Q: What is the target, and where is the site?

A: It is an archaeal lipoate–protein ligase, or possibly one domain of it. The site is made of strands, neighbouring loops and a bit of helix, with aromatic side chains among charged ones. All structures and binding outcomes here are predictions from modelled complexes, not measurements.

Q: The target reads: MKRAEYKVPGGKLLVAETEVKDGVLTTVKVTGDFFMHPEEAINDLEEALSGRDASQIDEIVEGFFRGKEITLFGVSEKDFAHVLKLTLES

The starting design, an 88-residue minibinder, reads: EEEEEEELEELIENLTEEELEEAYENLIEEVEEFLERLKSSGGGDPRKIRALEKLRRFLKDTDPEEFSPEDMVKMRKYVRKIAREVMS

Computed backbone of the complex, before any changes:
Amino acid sequence: MKRAEYKVPGGKLLVAETEVKDGVLTTVKVTGDFFMHPEEAINDLEEALSGRDASQIDEIVEGFFRGKEITLFGVSEKDFAHVLKLTLES
Amino acid sequence: EEEEEEELEELIENLTEEELEEAYENLIEEVEEFLERLKSSGGGDPRKIRALEKLRRFLKDTDPEEFSPEDMVKMRKYVRKIAREVMS
Repeated sequence: MKRAEYKVPGGKLLVAETEVKDGVLTTVKVTGDFFMHPEEAINDLEEALSGRDASQIDEIVEGFFRGKEITLFGVSEKDFAHVLKLTLES
Repeated sequence: EEEEEEELEELIENLTEEELEEAYENLIEEVEEFLERLKSSGGGDPRKIRALEKLRRFLKDTDPEEFSPEDMVKMRKYVRKIAREVMS
């Protein structure tokens, strides 16, 4: 798996680990010291990305948060897409 | 009350580093006071109590410099929302 860390300016640390096969995200893991409630929502985000084309990360992350009641402190929604894309640069 | 929140956002954005730290400490006290009231009354929604406990831990583990003014406003709104739902 490829791993990236991103310290959000004025915020918290995000860590992403991804595995890609033929342009498709086969494994996605995101952790960090941010606040998220409900806490299980991070698992749902990982599932929404798994099996999807890695070129679509921005759209998937934006769509996942749309219309959901997820409380998030220390990072923003777009920071998740950013750290995931960083895993693809190495 | 919405006008108060917009005014608070402008105030927080203009605070000195010391003033921001004080606002941060006041937020922690507010969370702890709500938790204490809920636990002593014996009746709060367990999911909301758990959310406040997680927020308290998050705040205590976080340096004030790791918060944006927007985060401070959002956190205050979140705490007040939970408090209203619990107190109803």

How do they meet?

A: The binder's third and fourth helices cover the target's Phe35 and Phe73, while charged binder residues pair with the target's Lys12 and Glu39. Each mutant is built on, and compared with, the best design so far, the incumbent.

Q: In the binder's third helix, Leu55 rests on the target's Phe35 and Phe73, and Phe58 on those plus Lys12 and Phe34. Is binding better after Leu55Phe+Phe58Leu, or not?

A: Not. It's predicted to be worse, with no reliable placement of the binder. The swap preserves composition, so the location of each shape probably matters.

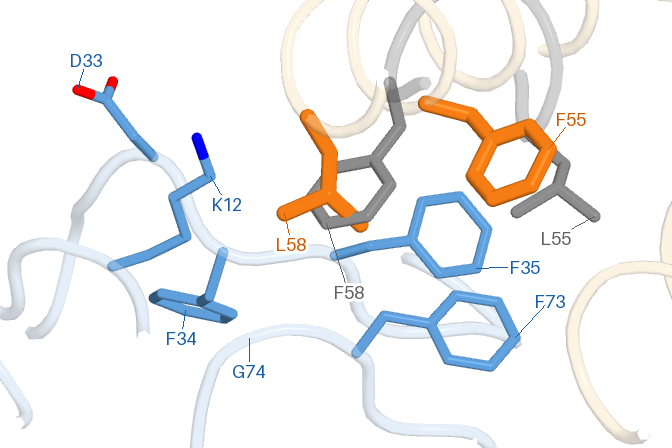
Leu55Phe+Phe58Leu near the target's Lys12, Phe34, Phe35 and Phe73, with old side chains gray, new ones orange and target residues blue. Dashes in these pictures mark polar contacts in a single prediction; the text follows the consensus of the predictions, so the two can differ.

Q: In the fourth helix, Lys74 touches the target's Phe73, and Tyr78 its Phe35, Thr71 and Phe73. Is it true that Lys74Gln+Tyr78Phe would leave binding unaffected?

A: No, predicted binding rises, and both edits are kept. Gln74 still meets Phe73, while Phe78 lies against Phe35, Thr71 and now His37, leaving Phe73. Shedding a charge and a hydroxyl may suit this greasy surface, though the two effects can't be separated.

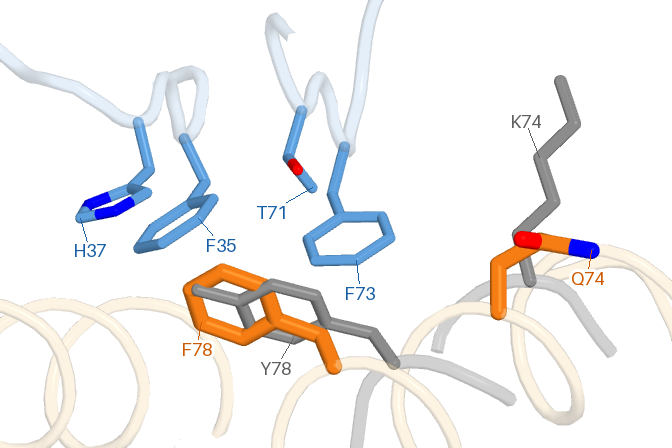
Lys74Gln+Tyr78Phe beside the target's Phe35, His37, Thr71 and Phe73.

Q: Ala51, in the third helix, grazes the target's Phe35 and His37. With Ala51Thr, is binding tightened or loosened?

A: Seemingly neither in the model, so the incumbent stays. Thr51 settles against His37, but the binder's Lys54 stops packing against the target's Glu39, perhaps offsetting the gain.

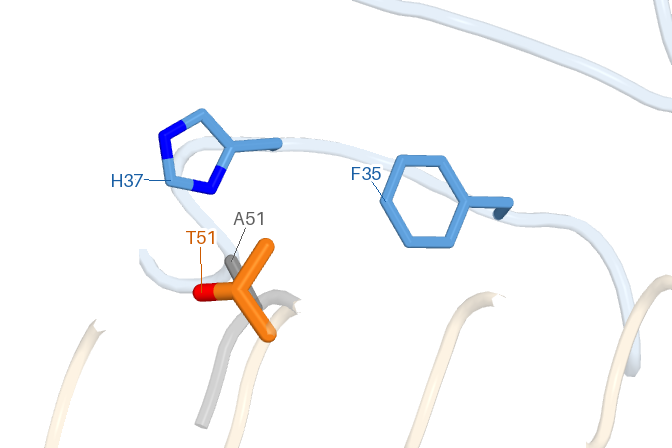
Ala51Thr beside the target's Phe35 and His37.

Q: Phe58 now touches the target's Gly74 too, and the binder's loop residue Glu66 forms a salt bridge with Lys12. Is Phe58Ile+Glu66Gln enhancing, neutral or detrimental for affinity?

A: Strongly detrimental by prediction, and the binder's position becomes uncertain. Losing the broad ring, the charge or both could be responsible.

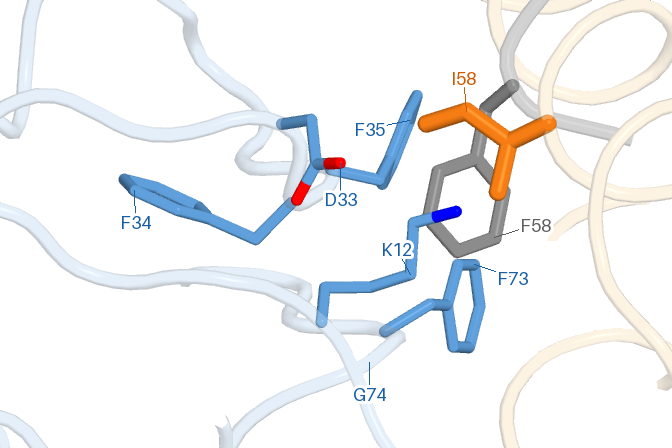
Phe58Ile near the target's Lys12, Phe34, Phe35, Phe73 and Gly74.

Q: Leu55 lies against the target's Phe35 and Phe73, and Glu66 pairs with its Lys12. Is binding better after Leu55Asn+Glu66Lys?

A: No, it's computed to be far worse, with no trustworthy docking. Asparagine brings a polar amide to two aromatic rings, and lysine would face a like charge. Either could hurt.

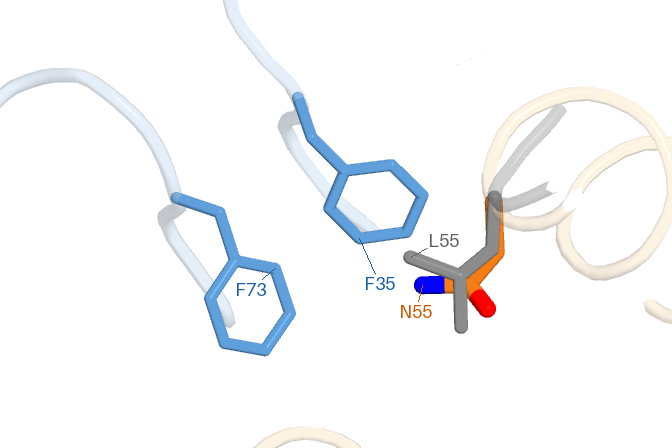
Leu55Asn beside the target's Phe35 and Phe73.

Q: The binder's Met75 contacts the target's Phe73, and Phe78 covers Phe35, His37 and Thr71. Would Met75Val+Phe78Ser leave binding unaffected?

A: No, binding is expected to drop, and the model finds no dependable arrangement. Both side chains shrink, probably stripping hydrophobic cover from the fourth helix.

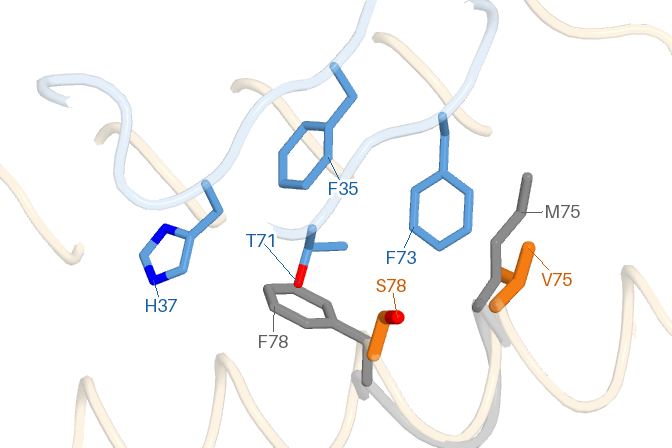
Met75Val+Phe78Ser near the target's Phe35, His37, Thr71 and Phe73.

Q: Phe58 spans the target's aromatic patch, and Glu66 bridges to its Lys12. Does Phe58Leu+Glu66Asp tighten or loosen binding?

A: It loosens it, by the look of the model. Leu58 retains only Lys12, and Asp66 loses the bridge, just brushing the target's Gly10. Phe78 gains Phe73, while Lys54 loses its packing against Glu39. Both replacements keep their chemical class but apparently lack the reach.

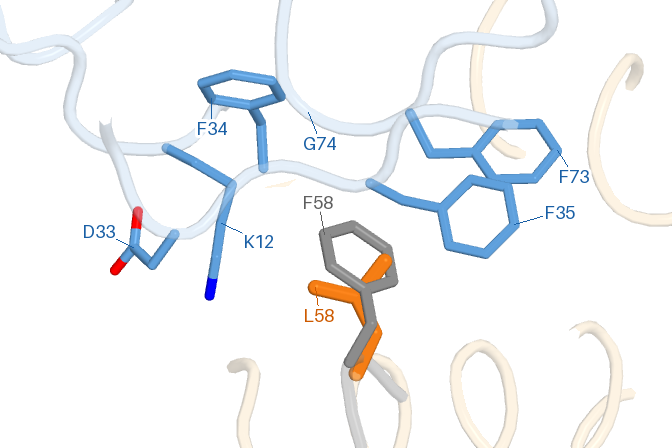
Phe58Leu near the target's Lys12, Phe34, Phe35, Phe73 and Gly74.

Q: Arg80, in the fourth helix, has no lasting target contact. How would you classify Arg80Gln's effect on affinity?

A: Neutral, as predicted, and it isn't kept. Gln80 also stays clear of the target, which probably explains the indifference.

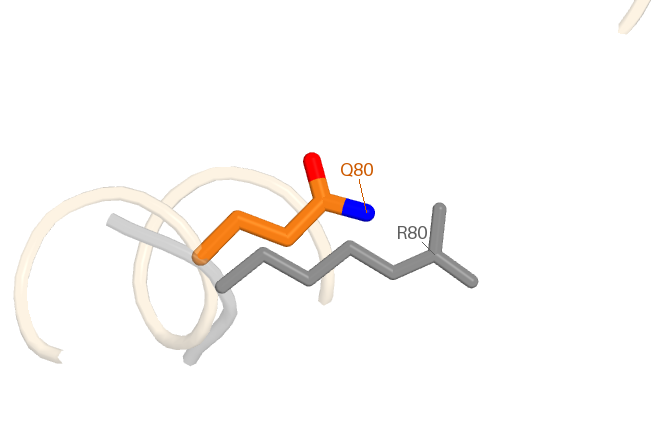
Arg80Gln, with no target residue close enough to draw.

Q: Ala51 still only skims the target's Phe35 and His37. Is binding better after Ala51Val, or not?

A: Not better; it's predicted to be about unchanged, and alanine stays. Val51 leans on His37. Lys54 gains a hydrogen bond to the backbone of the target's Met36 but loses its packing against Glu39, so this may be an even trade.

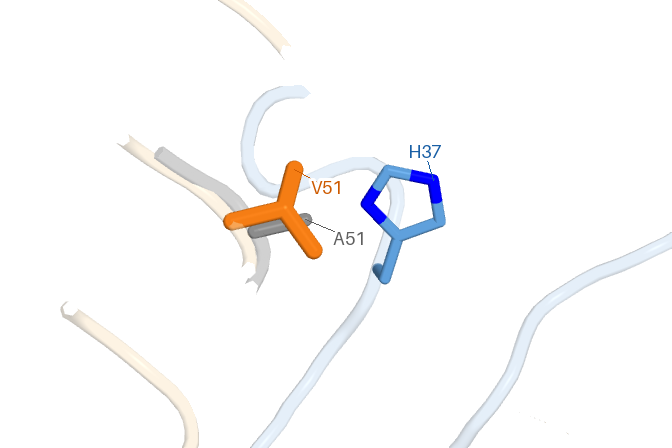
Ala51Val beside the target's His37.

Q: Met75 sits against the target's Phe73. Is it true that Met75Tyr would leave binding unaffected?

A: No, modelled binding rises, making this the incumbent. Tyr75 keeps the contact and Phe78 now reaches Phe73 too, although the binder's Thr62 stops packing against Lys12. A ring may fit against Phe73 better than a flexible chain does.

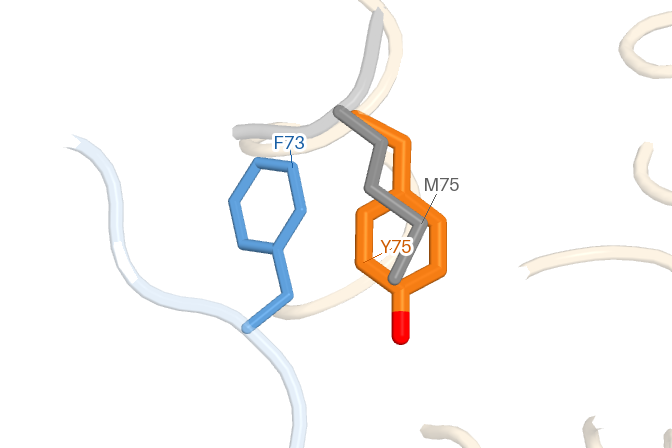
Met75Tyr beside the target's Phe73.

Q: With Tyr75 in place, Ala51 still makes glancing contact with the target's Phe35 and His37. Does Ala51Thr tighten or loosen binding here?

A: It tightens it, going by the prediction, and is carried forward. Thr51 rests on His37, this time with no contact lost elsewhere. An edit's value apparently can depend on the surrounding design.

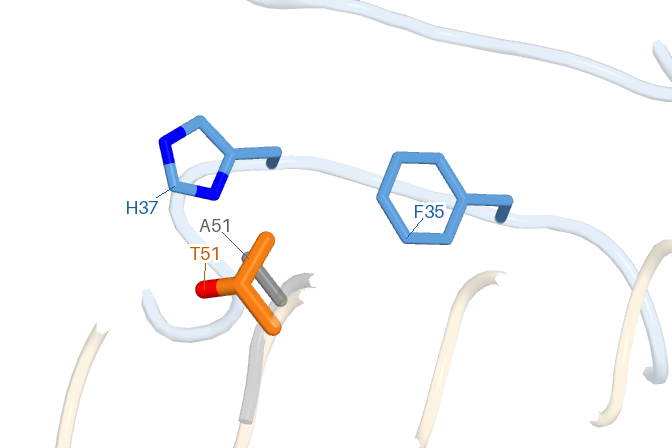
Ala51Thr near the target's Phe35 and His37.

Q: Neither Glu1, at the binder's tip, nor Ile82, in its fourth helix, steadily touches the target. Is Glu1Ser+Ile82Lys enhancing, neutral or detrimental?

A: Enhancing, in the computed complex, and both stay. Lys82 lies along the target's His37 and hydrogen-bonds to it, while Ser1 makes no steady contact. Lysine's reach is a plausible explanation, but it isn't tested alone.

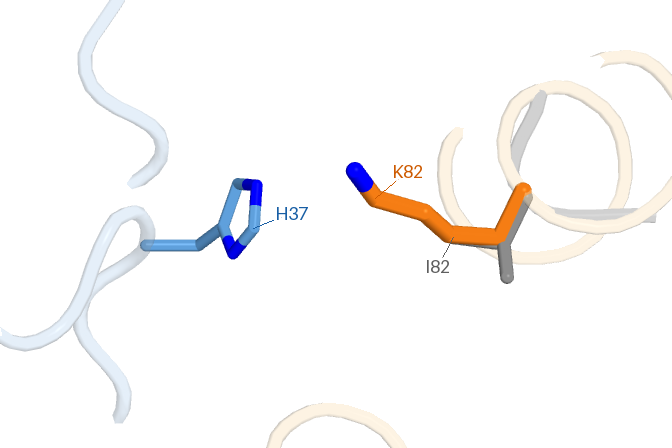
Ile82Lys beside the target's His37.

Q: Lys54, in the third helix, forms a salt bridge with the target's Glu39, and Tyr75 touches Phe73. Is binding better after Lys54Ser+Tyr75Met?

A: No, the prediction is far worse. Ser54 touches Phe35 but loses the bridge, Met75 still meets Phe73, and Glu66 loses its bridges to the target's Lys7 and Lys12. Undoing the tyrosine probably contributes, as may losing charge pairs on both flanks.

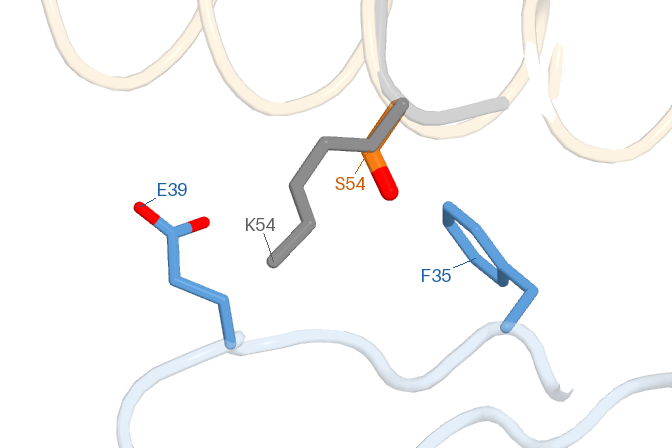
Lys54Ser near the target's Phe35 and Glu39.

Q: Asn26, in the second helix, has no steady target contact, and Asp61, in the third, hydrogen-bonds through its backbone to the target's Lys12. Would Asn26Gly+Asp61Gly leave binding unaffected?

A: Yes, essentially unaffected in the prediction, so the incumbent stands. Gly26 remains out of contact, and Glu66 picks up the target's Gly11. Gly61 keeps the hydrogen bond, presumably because it needs no side chain.

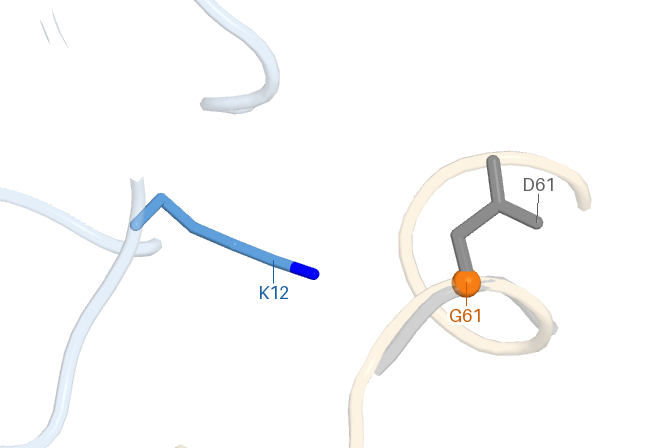
Asp61Gly beside the target's Lys12.

Q: Lys54 pairs with the target's Glu39, and Phe58 contacts Lys12, Phe34, Phe35, Phe73 and Gly74. With Lys54Pro+Phe58Tyr, is binding tightened or loosened?

A: Greatly loosened, the model suggests. Tyr58 keeps those contacts and adds a hydrogen bond to Gly74's backbone, while Pro54 touches Phe35 and gives up the bridge. Proline also tends to disrupt helices, making it a likely culprit, though the tyrosine isn't cleared.

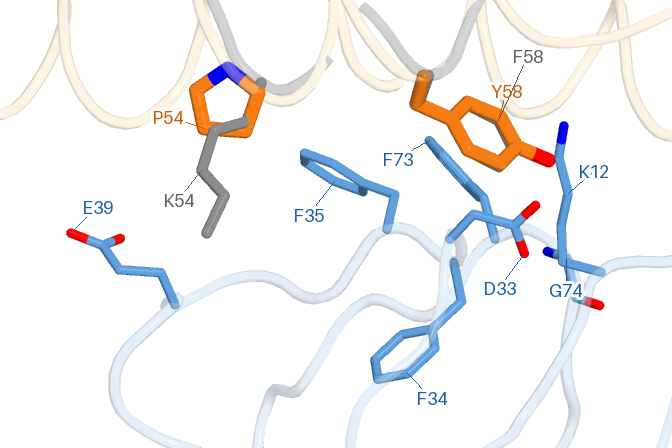
Lys54Pro+Phe58Tyr near the target's Lys12, Phe34, Phe35, Glu39, Phe73 and Gly74.

Q: The binder's own Phe34, in its second helix, and Leu59, in its third, lack steady target contacts. How would you classify Phe34Ile+Leu59Met?

A: Enhancing for predicted affinity, and both are kept. Neither new residue steadily touches the target, so the contacts don't explain it. Altered packing within the binder is one possibility.

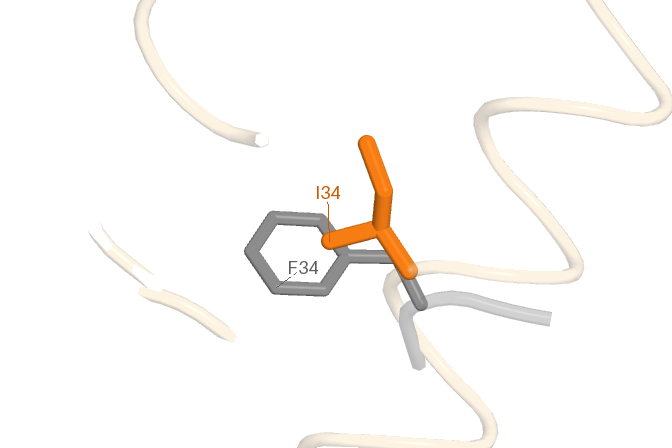
Phe34Ile in the binder, with no target residue close enough to draw.

Q: Which design is best overall?

A: That last mutant, which reads: SEEEEEELEELIENLTEEELEEAYENLIEEVEEILERLKSSGGGDPRKIRTLEKLRRFMKDTDPEEFSPEDMVQYRKFVRKKAREVMS

It carries Glu1Ser+Phe34Ile+Ala51Thr+Leu59Met+Lys74Gln+Met75Tyr+Tyr78Phe+Ile82Lys and is predicted to bind far better than the start, with a confidently modelled interface. Here Thr51 hydrogen-bonds to the target's His37, while Gln74 and Lys82 no longer show steady contacts.

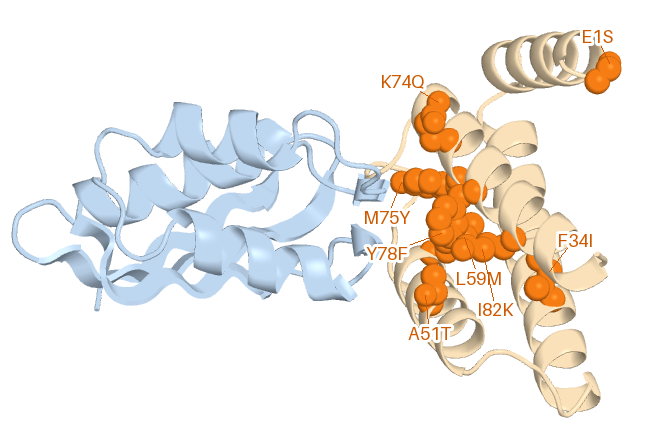
The final complex, with the target pale blue, the binder pale orange and side chains that differ from the start as orange spheres.

Q: What does this target want from a binder?

A: The predictions favor hydrophobic cover over the target's Phe35 and Phe73, supplied by the binder's Leu55 and the rings of Phe58, Tyr75 and Phe78. Beside the target's His37, they favor the small, polar Thr51, at least once Tyr75 is present.

Around that centre, the best model has complementary charges with long reach: the binder's Arg47 meets Glu40, Arg50 and Lys54 meet Glu39, and Glu66 meets Lys7 and Lys12. Binder residues 61 and 62 also hydrogen-bond to Lys12.

The predictions argue against shrinking the central rings, replacing Leu55 with a polar or bulkier residue, removing Lys54's charge, especially with proline, and shortening, neutralizing or reversing Glu66. Those warnings come from paired edits, so each position's share remains uncertain.